# Side-chain changes in a minibinder against acylphosphatase

The target is acylphosphatase, a small enzyme that hydrolyzes acyl phosphates. The site spans a helix, the glycine-rich loop leading into it and a second loop that carries an arginine.

Target sequence: MSEQLLAGAVHAIIHGFVQGVGFRYFVLQRAQSLGLTGWVRNLGDGTVEVHAEGSETKLQQLLNVLSHGPRGSHVARVEHLRVAPTGQFTDFRIC

Starting minibinder, 93 residues: SPILKRKYKALLKTHKKLSKNIKDEKDKEEFKELKEELVKYVKNRDKKGMEKVYFRFHFLRYRMVKTGSIDNEKYSNDIDYFAFLSDEIIDLL

The predicted pose of the binder on its target:
């Protein structure tokens, strides 16, 4: 109940060696276990883009894991900002 | 372990799908050899061997995508899933 009142959204861009190394499925698994909705995708510049909606506590936990990534990835930096939640997503998907 | 078995079966299924769609014969052969090694390493619970398979896949995948030996737009999800499953299996060995 209190988590619904604290719902938010994060938009993130992950830089580094992050494509083709399992990063999107790593994000999917973590977001699903945290109960977050939204999506993750590869961008043409070699980055990974994430949009996640849910409680502030769970969004922060997701951000923490984005800076580590799976074995074989190298995360150089995570650009992120808080955005208004849309409420449009019922699950978390790879796009 | 039932979790390891499920991930291993998914890894082999993903290998089969990717292998069918590799265009260059040398790349296809290398990916087949990689499967032979991963089968051995998972059977023997050889974590370090499986780590070598994971990093060999990374280099092979990079070359295949760069040269067009595999269509990255069509198979990027399967490529990523193979890497993900390999990493998860390493943690279970």
């Amino acid at each position: 109940m209190s988590e619904q009142l604290l719902a938010g959204a994060v938009h993130a861009i992950i830089h580094g060696f992050v494509q083709g190394v399992g990063f999107r499925y790593f994000v999917l698994q973590r977001a699903q276990s945290l109960g977050l909705t939204g999506w993750v995708r590869n961008l043409g510049d070699g980055t990974v883009e994430v949009h996640a909606e849910g409680s502030e506590t769970k969004l922060q936990q997701l951000l923490n894991v984005l800076s580590h990534g799976p074995r074989g990835s190298h995360v150089a930096r995570v650009e992120h900002l808080r955005v208004a939640p849309t409420g449009q997503f019922t699950d978390f998907r790879i796009c | 372990s039932p979790i390891l078995k499920r991930k291993y079966k998914a890894l082999l299924k993903t290998h089969k799908k990717l292998s069918k769609n590799i265009k260059d014969e040398k790349d296809k052969e290398e990916f087949k050899e990689l499967k032979e090694e991963l089968v051995k390493y998972v059977k023997n619970r050889d974590k370090k061997g499986m780590e070598k398979v994971y990093f060999r896949f990374h280099f092979l995948r990079y070359r295949m995508v760069k040269t067009g030996s595999i269509d990255n737009e069509k198979y990027s999800n399967d490529i990523d899933y193979f890497a993900f499953l390999s990493d998860e299996i390493i943690d279970l060995l």

On the target, the first loop runs from Gln19 to Gly22, the helix presents Arg24, Tyr25, Phe26 and Gln29, and the second loop contributes Pro70, Arg71 and Gly72. The binder meets this surface with its third and fourth helices. All structures and binding outcomes here are computed predictions, not measurements. Each variant makes one mutation in the running best, initially the starting binder, and is compared with it.

## 1. Asp87 to Glu

Binder Asp87, on helix 4, lies against target Arg71 and forms a salt bridge with it. With Glu here, the variant is predicted to bind more weakly.

Glu87 keeps the salt bridge, reaches target Pro70 and hydrogen-bonds to the Arg71 backbone. However, binder Tyr54 trades its Arg71 contacts for a bond to target Gly72, and binder Glu88 loses its bond to target Gln29. The longer side chain may cost its neighbors more than it gains.

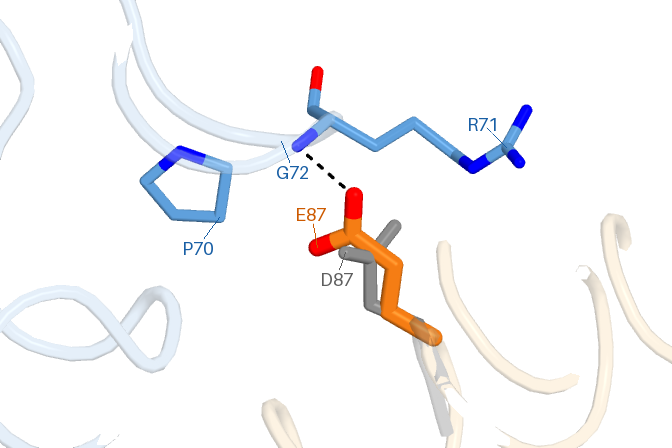
Asp87 to Glu beside target Pro70, Arg71 and Gly72, with the old side chain gray, the new one orange and target residues blue. Each close-up shows one of several predicted models, with close polar atoms joined by dashes; only those that persist from model to model count as bonds in the text.

## 2. Ala83 to Trp

Binder Ala83, on helix 4, rests against target Val21. The Trp variant is predicted to bind far more weakly. It cannot be placed reliably on the target, probably because an indole ring does not fit where a methyl group meets the loop.

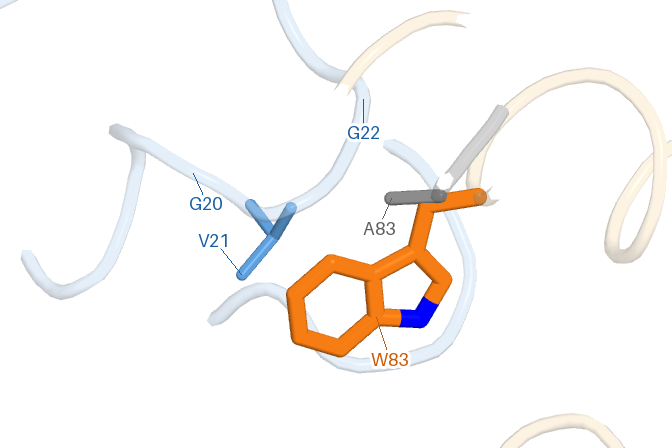
Ala83 to Trp beside target Gly20, Val21 and Gly22.

## 3. Glu88 to Ile

On helix 4, binder Glu88 hydrogen-bonds to target Gln29. Mutation to Ile weakens predicted binding. Ile88 only grazes Gln29, while binder Arg61 gains a bond to the target backbone at Gly20 and binder Tyr54 loses one at Val21. Removing the polar partner of Gln29 is a likely cause.

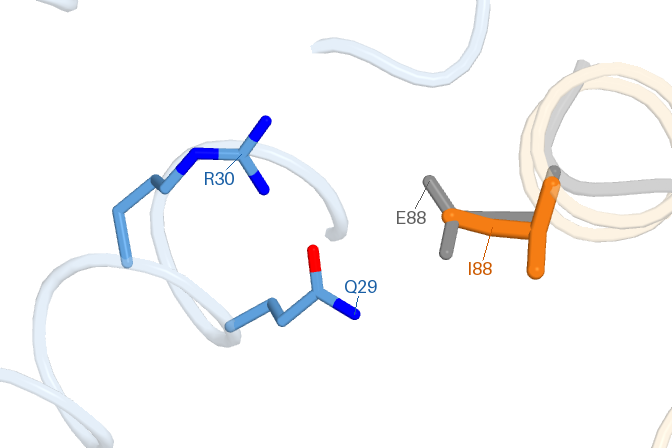
Glu88 to Ile with target Gln29 and Arg30.

## 4. Tyr54 to Ile

Binder Tyr54, on helix 3, lies against target Arg71 and Gly72 and hydrogen-bonds to the backbone of Val21 and Arg71. With Ile, predicted binding is about the same, and the mutation is not kept.

Ile54 retains only the packing against Arg71, and binder Asp87 gains contact with target Pro70. This suggests that the tyrosine's hydrogen bonds bring little net benefit.

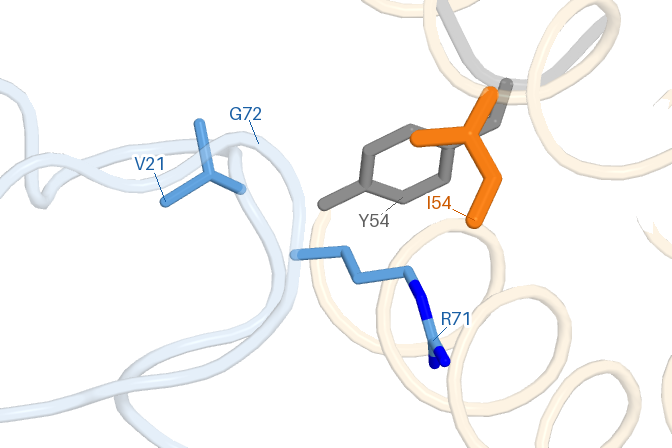
Tyr54 to Ile with target Val21, Arg71 and Gly72.

## 5. Tyr54 to His

The same Tyr54, which reaches both target loops, becomes His. This variant is predicted to bind more weakly.

His54 still touches target Arg71 and bonds to its backbone. Binder His58 gains contact with target Val21, and binder Arg61 bonds to the backbone of target Gly20. These contacts do not readily explain the decline, though a small polar ring may suit the position poorly.

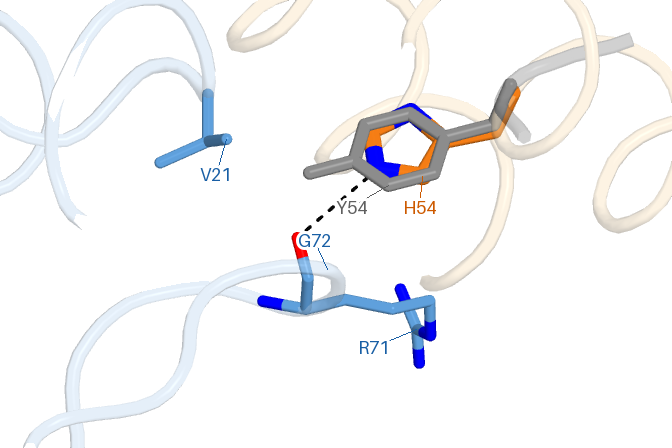
Tyr54 to His with target Val21, Arg71 and Gly72.

## 6. Tyr54 to Leu

Leu replaces Tyr54, removing the ring and hydroxyl that meet target Val21, Arg71 and Gly72. The variant is predicted to bind more tightly and becomes the running best.

Leu54 rests against target Arg71. Binder His58 picks up target Val21, but it also does so with His54, so that contact alone cannot explain the gain. Leucine's shape may fit the aliphatic stretch of Arg71 better than isoleucine's does.

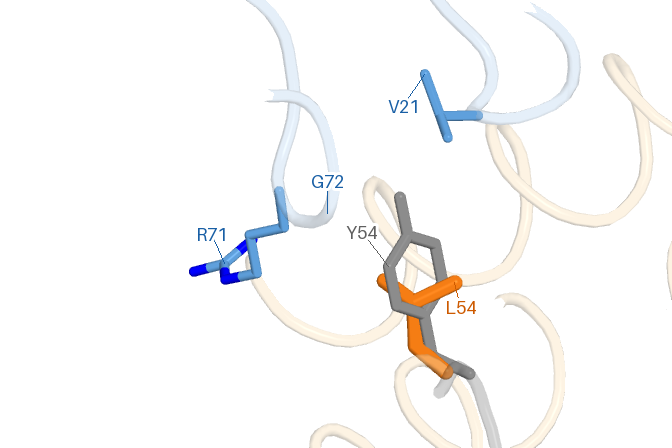
Tyr54 to Leu with target Val21, Arg71 and Gly72.

## 7. Asp80 to Thr

Binder Asp80, on helix 4, hydrogen-bonds to the target backbone at Gly20, Val21, Gly22 and Arg24. It also touches Gly22 and Tyr25 and forms a salt bridge with Arg24. With Thr, the design is predicted to bind far more weakly.

No dependable bound arrangement emerges. Backbone NH groups at the start of a helix form a natural cradle for an anion, and neutral threonine probably cannot replace the carboxylate there.

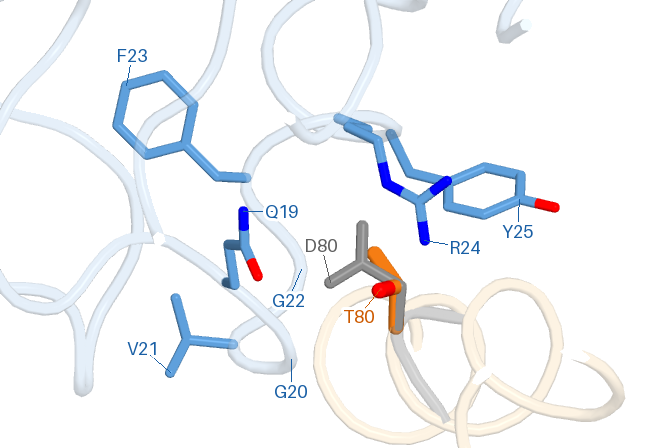
Asp80 to Thr, overlaid on the earlier design's pose, with target Gln19 through Tyr25.

## 8. Phe84 to Val

Binder Phe84, on helix 4, nestles against Tyr25, Phe26 and Gln29 of the target helix. Predicted binding falls sharply with Val, and the binder's placement becomes uncertain. Valine is also hydrophobic, but is likely too short to cover the surface that the ring spans.

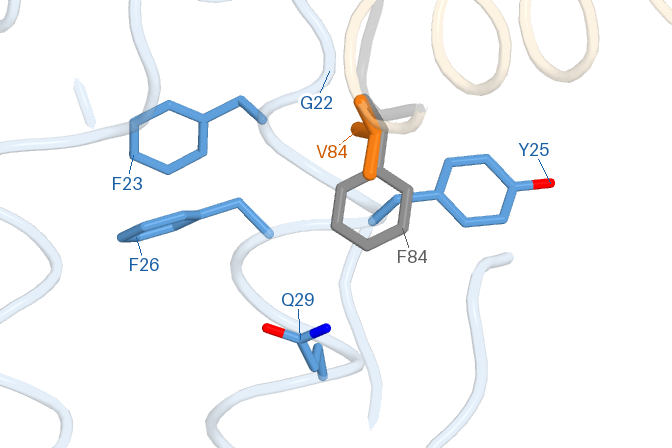
Phe84 to Val, overlaid on the earlier design's pose, with target residues including Tyr25, Phe26 and Gln29.

## 9. Lys47 to Arg

Binder Lys47, on helix 3, holds a positive charge near target Arg71. Mutation to Arg leaves predicted binding essentially unchanged, and Lys stays. Arg47 is also close to Arg71, so any repulsion presumably persists.

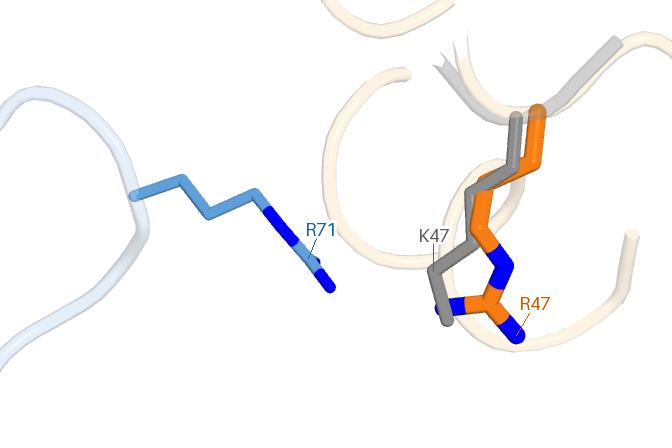
Lys47 to Arg near target Arg71.

## 10. Asn77 to Asp

Binder Asn77, on helix 4, hydrogen-bonds to target Arg24. The Asp variant is predicted to bind about as tightly and is not carried forward. The hydrogen bond becomes a salt bridge, whose benefit may be offset by the cost of desolvating a charge or placing it near binder Asp80.

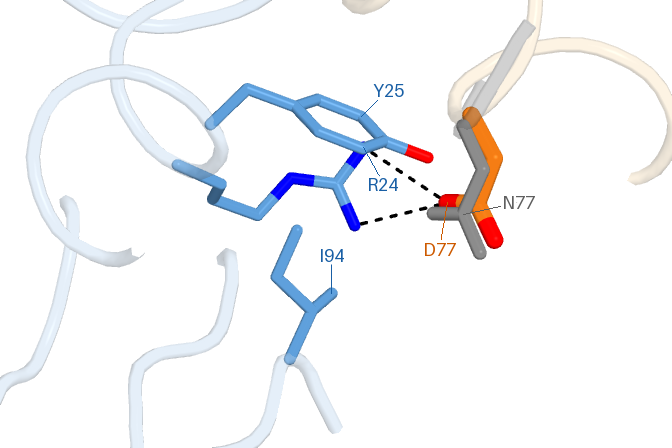
Asn77 to Asp with target Arg24, Tyr25 and Ile94.

## 11. Leu54 to Met

Binder Leu54, which lies against target Arg71, becomes Met. The result is predicted to bind more weakly. Met54 makes no lasting contact with the target, and the backbone of binder Asp87 loses a hydrogen bond to Arg71. As the Ile variant also suggests, shape seems to matter here beyond hydrophobicity.

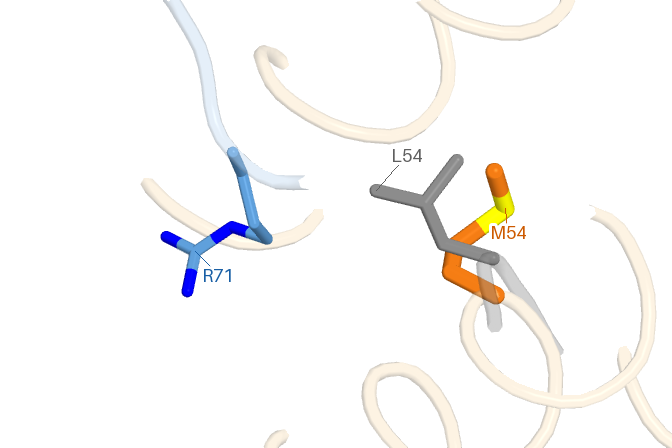
Leu54 to Met near target Arg71.

## 12. Glu51 to Trp

In the running best, Glu51 on helix 3 only brushes target Arg71. Mutation to Trp gives weaker predicted binding.

Trp51 lies against Arg71, and binder Lys47 is no longer near that charge. Both changes look favorable, so the contacts leave the outcome unexplained. Losing an acid near the arginine is one possible cost.

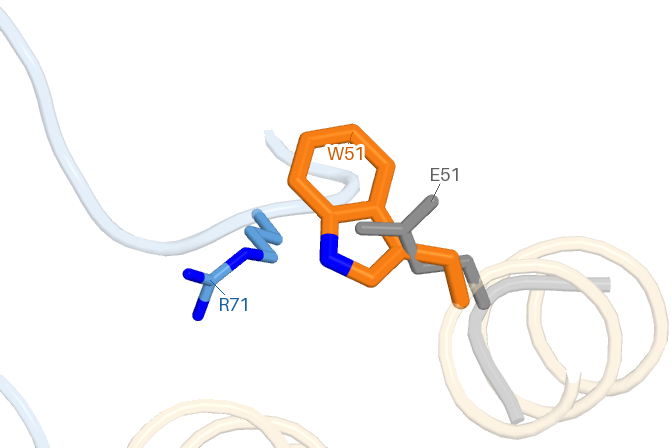
Glu51 to Trp near target Arg71.

## 13. Glu88 to Leu

Leu replaces binder Glu88, the hydrogen-bond partner of target Gln29. The variant is predicted to bind more weakly. Leu88 makes only glancing contact with Gln29, and other contacts are unchanged. Ile and Leu both lose the hydrogen bond, which points to it as the shared cause.

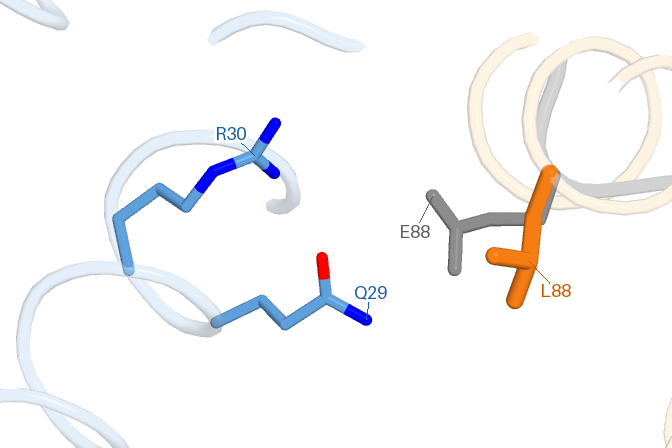
Glu88 to Leu with target Gln29 and Arg30.

## 14. His58 to Val

Binder His58, on helix 3, leans on target Val21. With Val, the design is predicted to bind far more tightly and becomes the running best.

Val58 touches the same residue, so no new partner explains the gain. A compact nonpolar side chain plausibly matches Val21 better and avoids partly burying a polar imidazole.

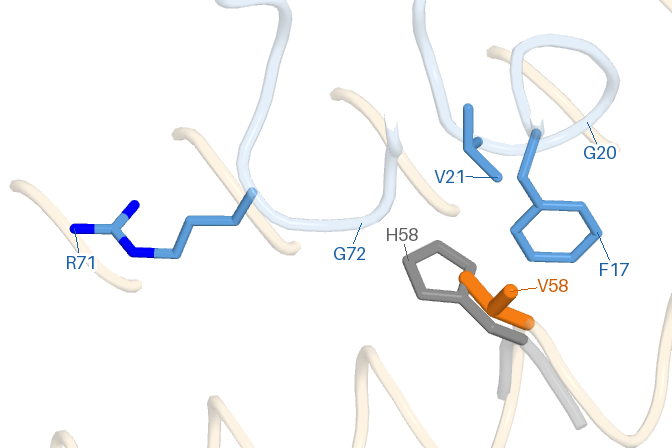
His58 to Val with target Phe17, Gly20, Val21, Arg71 and Gly72.

## 15. Ile79 to Leu

Binder Ile79, on helix 4, sits against target Gly20. Mutation to its isomer Leu makes predicted binding much weaker.

Leu79 has no persistent target contact, although binder Ser76 gains a hydrogen bond to target Arg24. Glycine offers no side chain to meet, so reaching it may depend on isoleucine's particular branching.

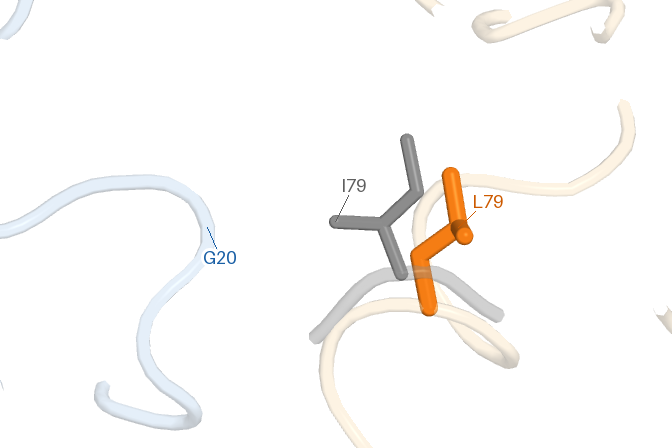
Ile79 to Leu near target Gly20.

## 16. Glu29 to Lys

Binder Glu29, on helix 2, has no regular contact with the target. Reversing its charge with Lys makes no appreciable difference to predicted binding, and Glu is retained. Lys29 also lacks a target partner, consistent with a position away from the interface.

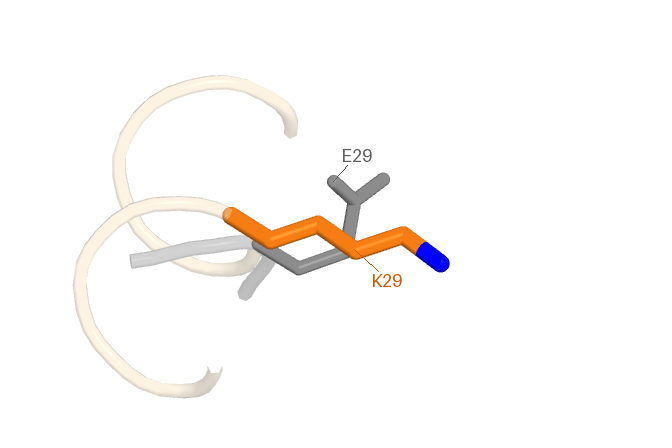
Binder Glu29 to Lys, with no target residue close enough to draw.

## What the target wants from a binder

The overall best design carries Tyr54 to Leu and His58 to Val. It is predicted to bind far more tightly than the starting binder, and its interface is modelled with confidence.

Final sequence: SPILKRKYKALLKTHKKLSKNIKDEKDKEEFKELKEELVKYVKNRDKKGMEKVLFRFVFLRYRMVKTGSIDNEKYSNDIDYFAFLSDEIIDLL

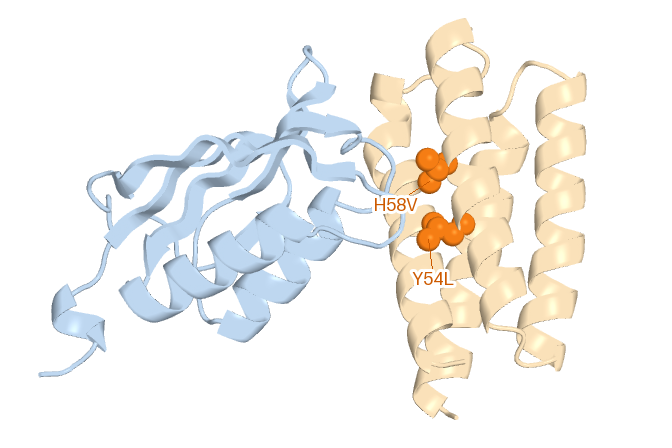
The final complex, with the target pale blue, the binder pale orange and the side chains changed from the start, Leu54 and Val58, as orange spheres.

The predictions favor a closely fitted core on binder helix 4. It places the Asp80 carboxylate against the backbone of the target's glycine-rich loop, the Phe84 ring on the target helix, small Ala83 against target Val21, and Ile79 against target Gly20. The single mutation tried at each position carries a large predicted cost. On helix 3, they favor nonpolar side chains of particular shapes: Leu54 against target Arg71 and Val58 against target Val21.

Around this core, the predictions favor keeping binder Glu88 as a polar partner for target Gln29, and binder Glu51 and Asp87 as acids near target Arg71. Binder Asp91 also pairs with that arginine but is untested, while the mutations tried at binder positions 29, 47 and 77 make little difference.

The changes to avoid, on these predictions, are added bulk at binder position 83, loss of the charge at 80 or the ring at 84, and hydrophobic replacements at 51 or 88. His and Met at 54 are also disfavored, as are the seemingly conservative Leu at 79 and Glu at 87.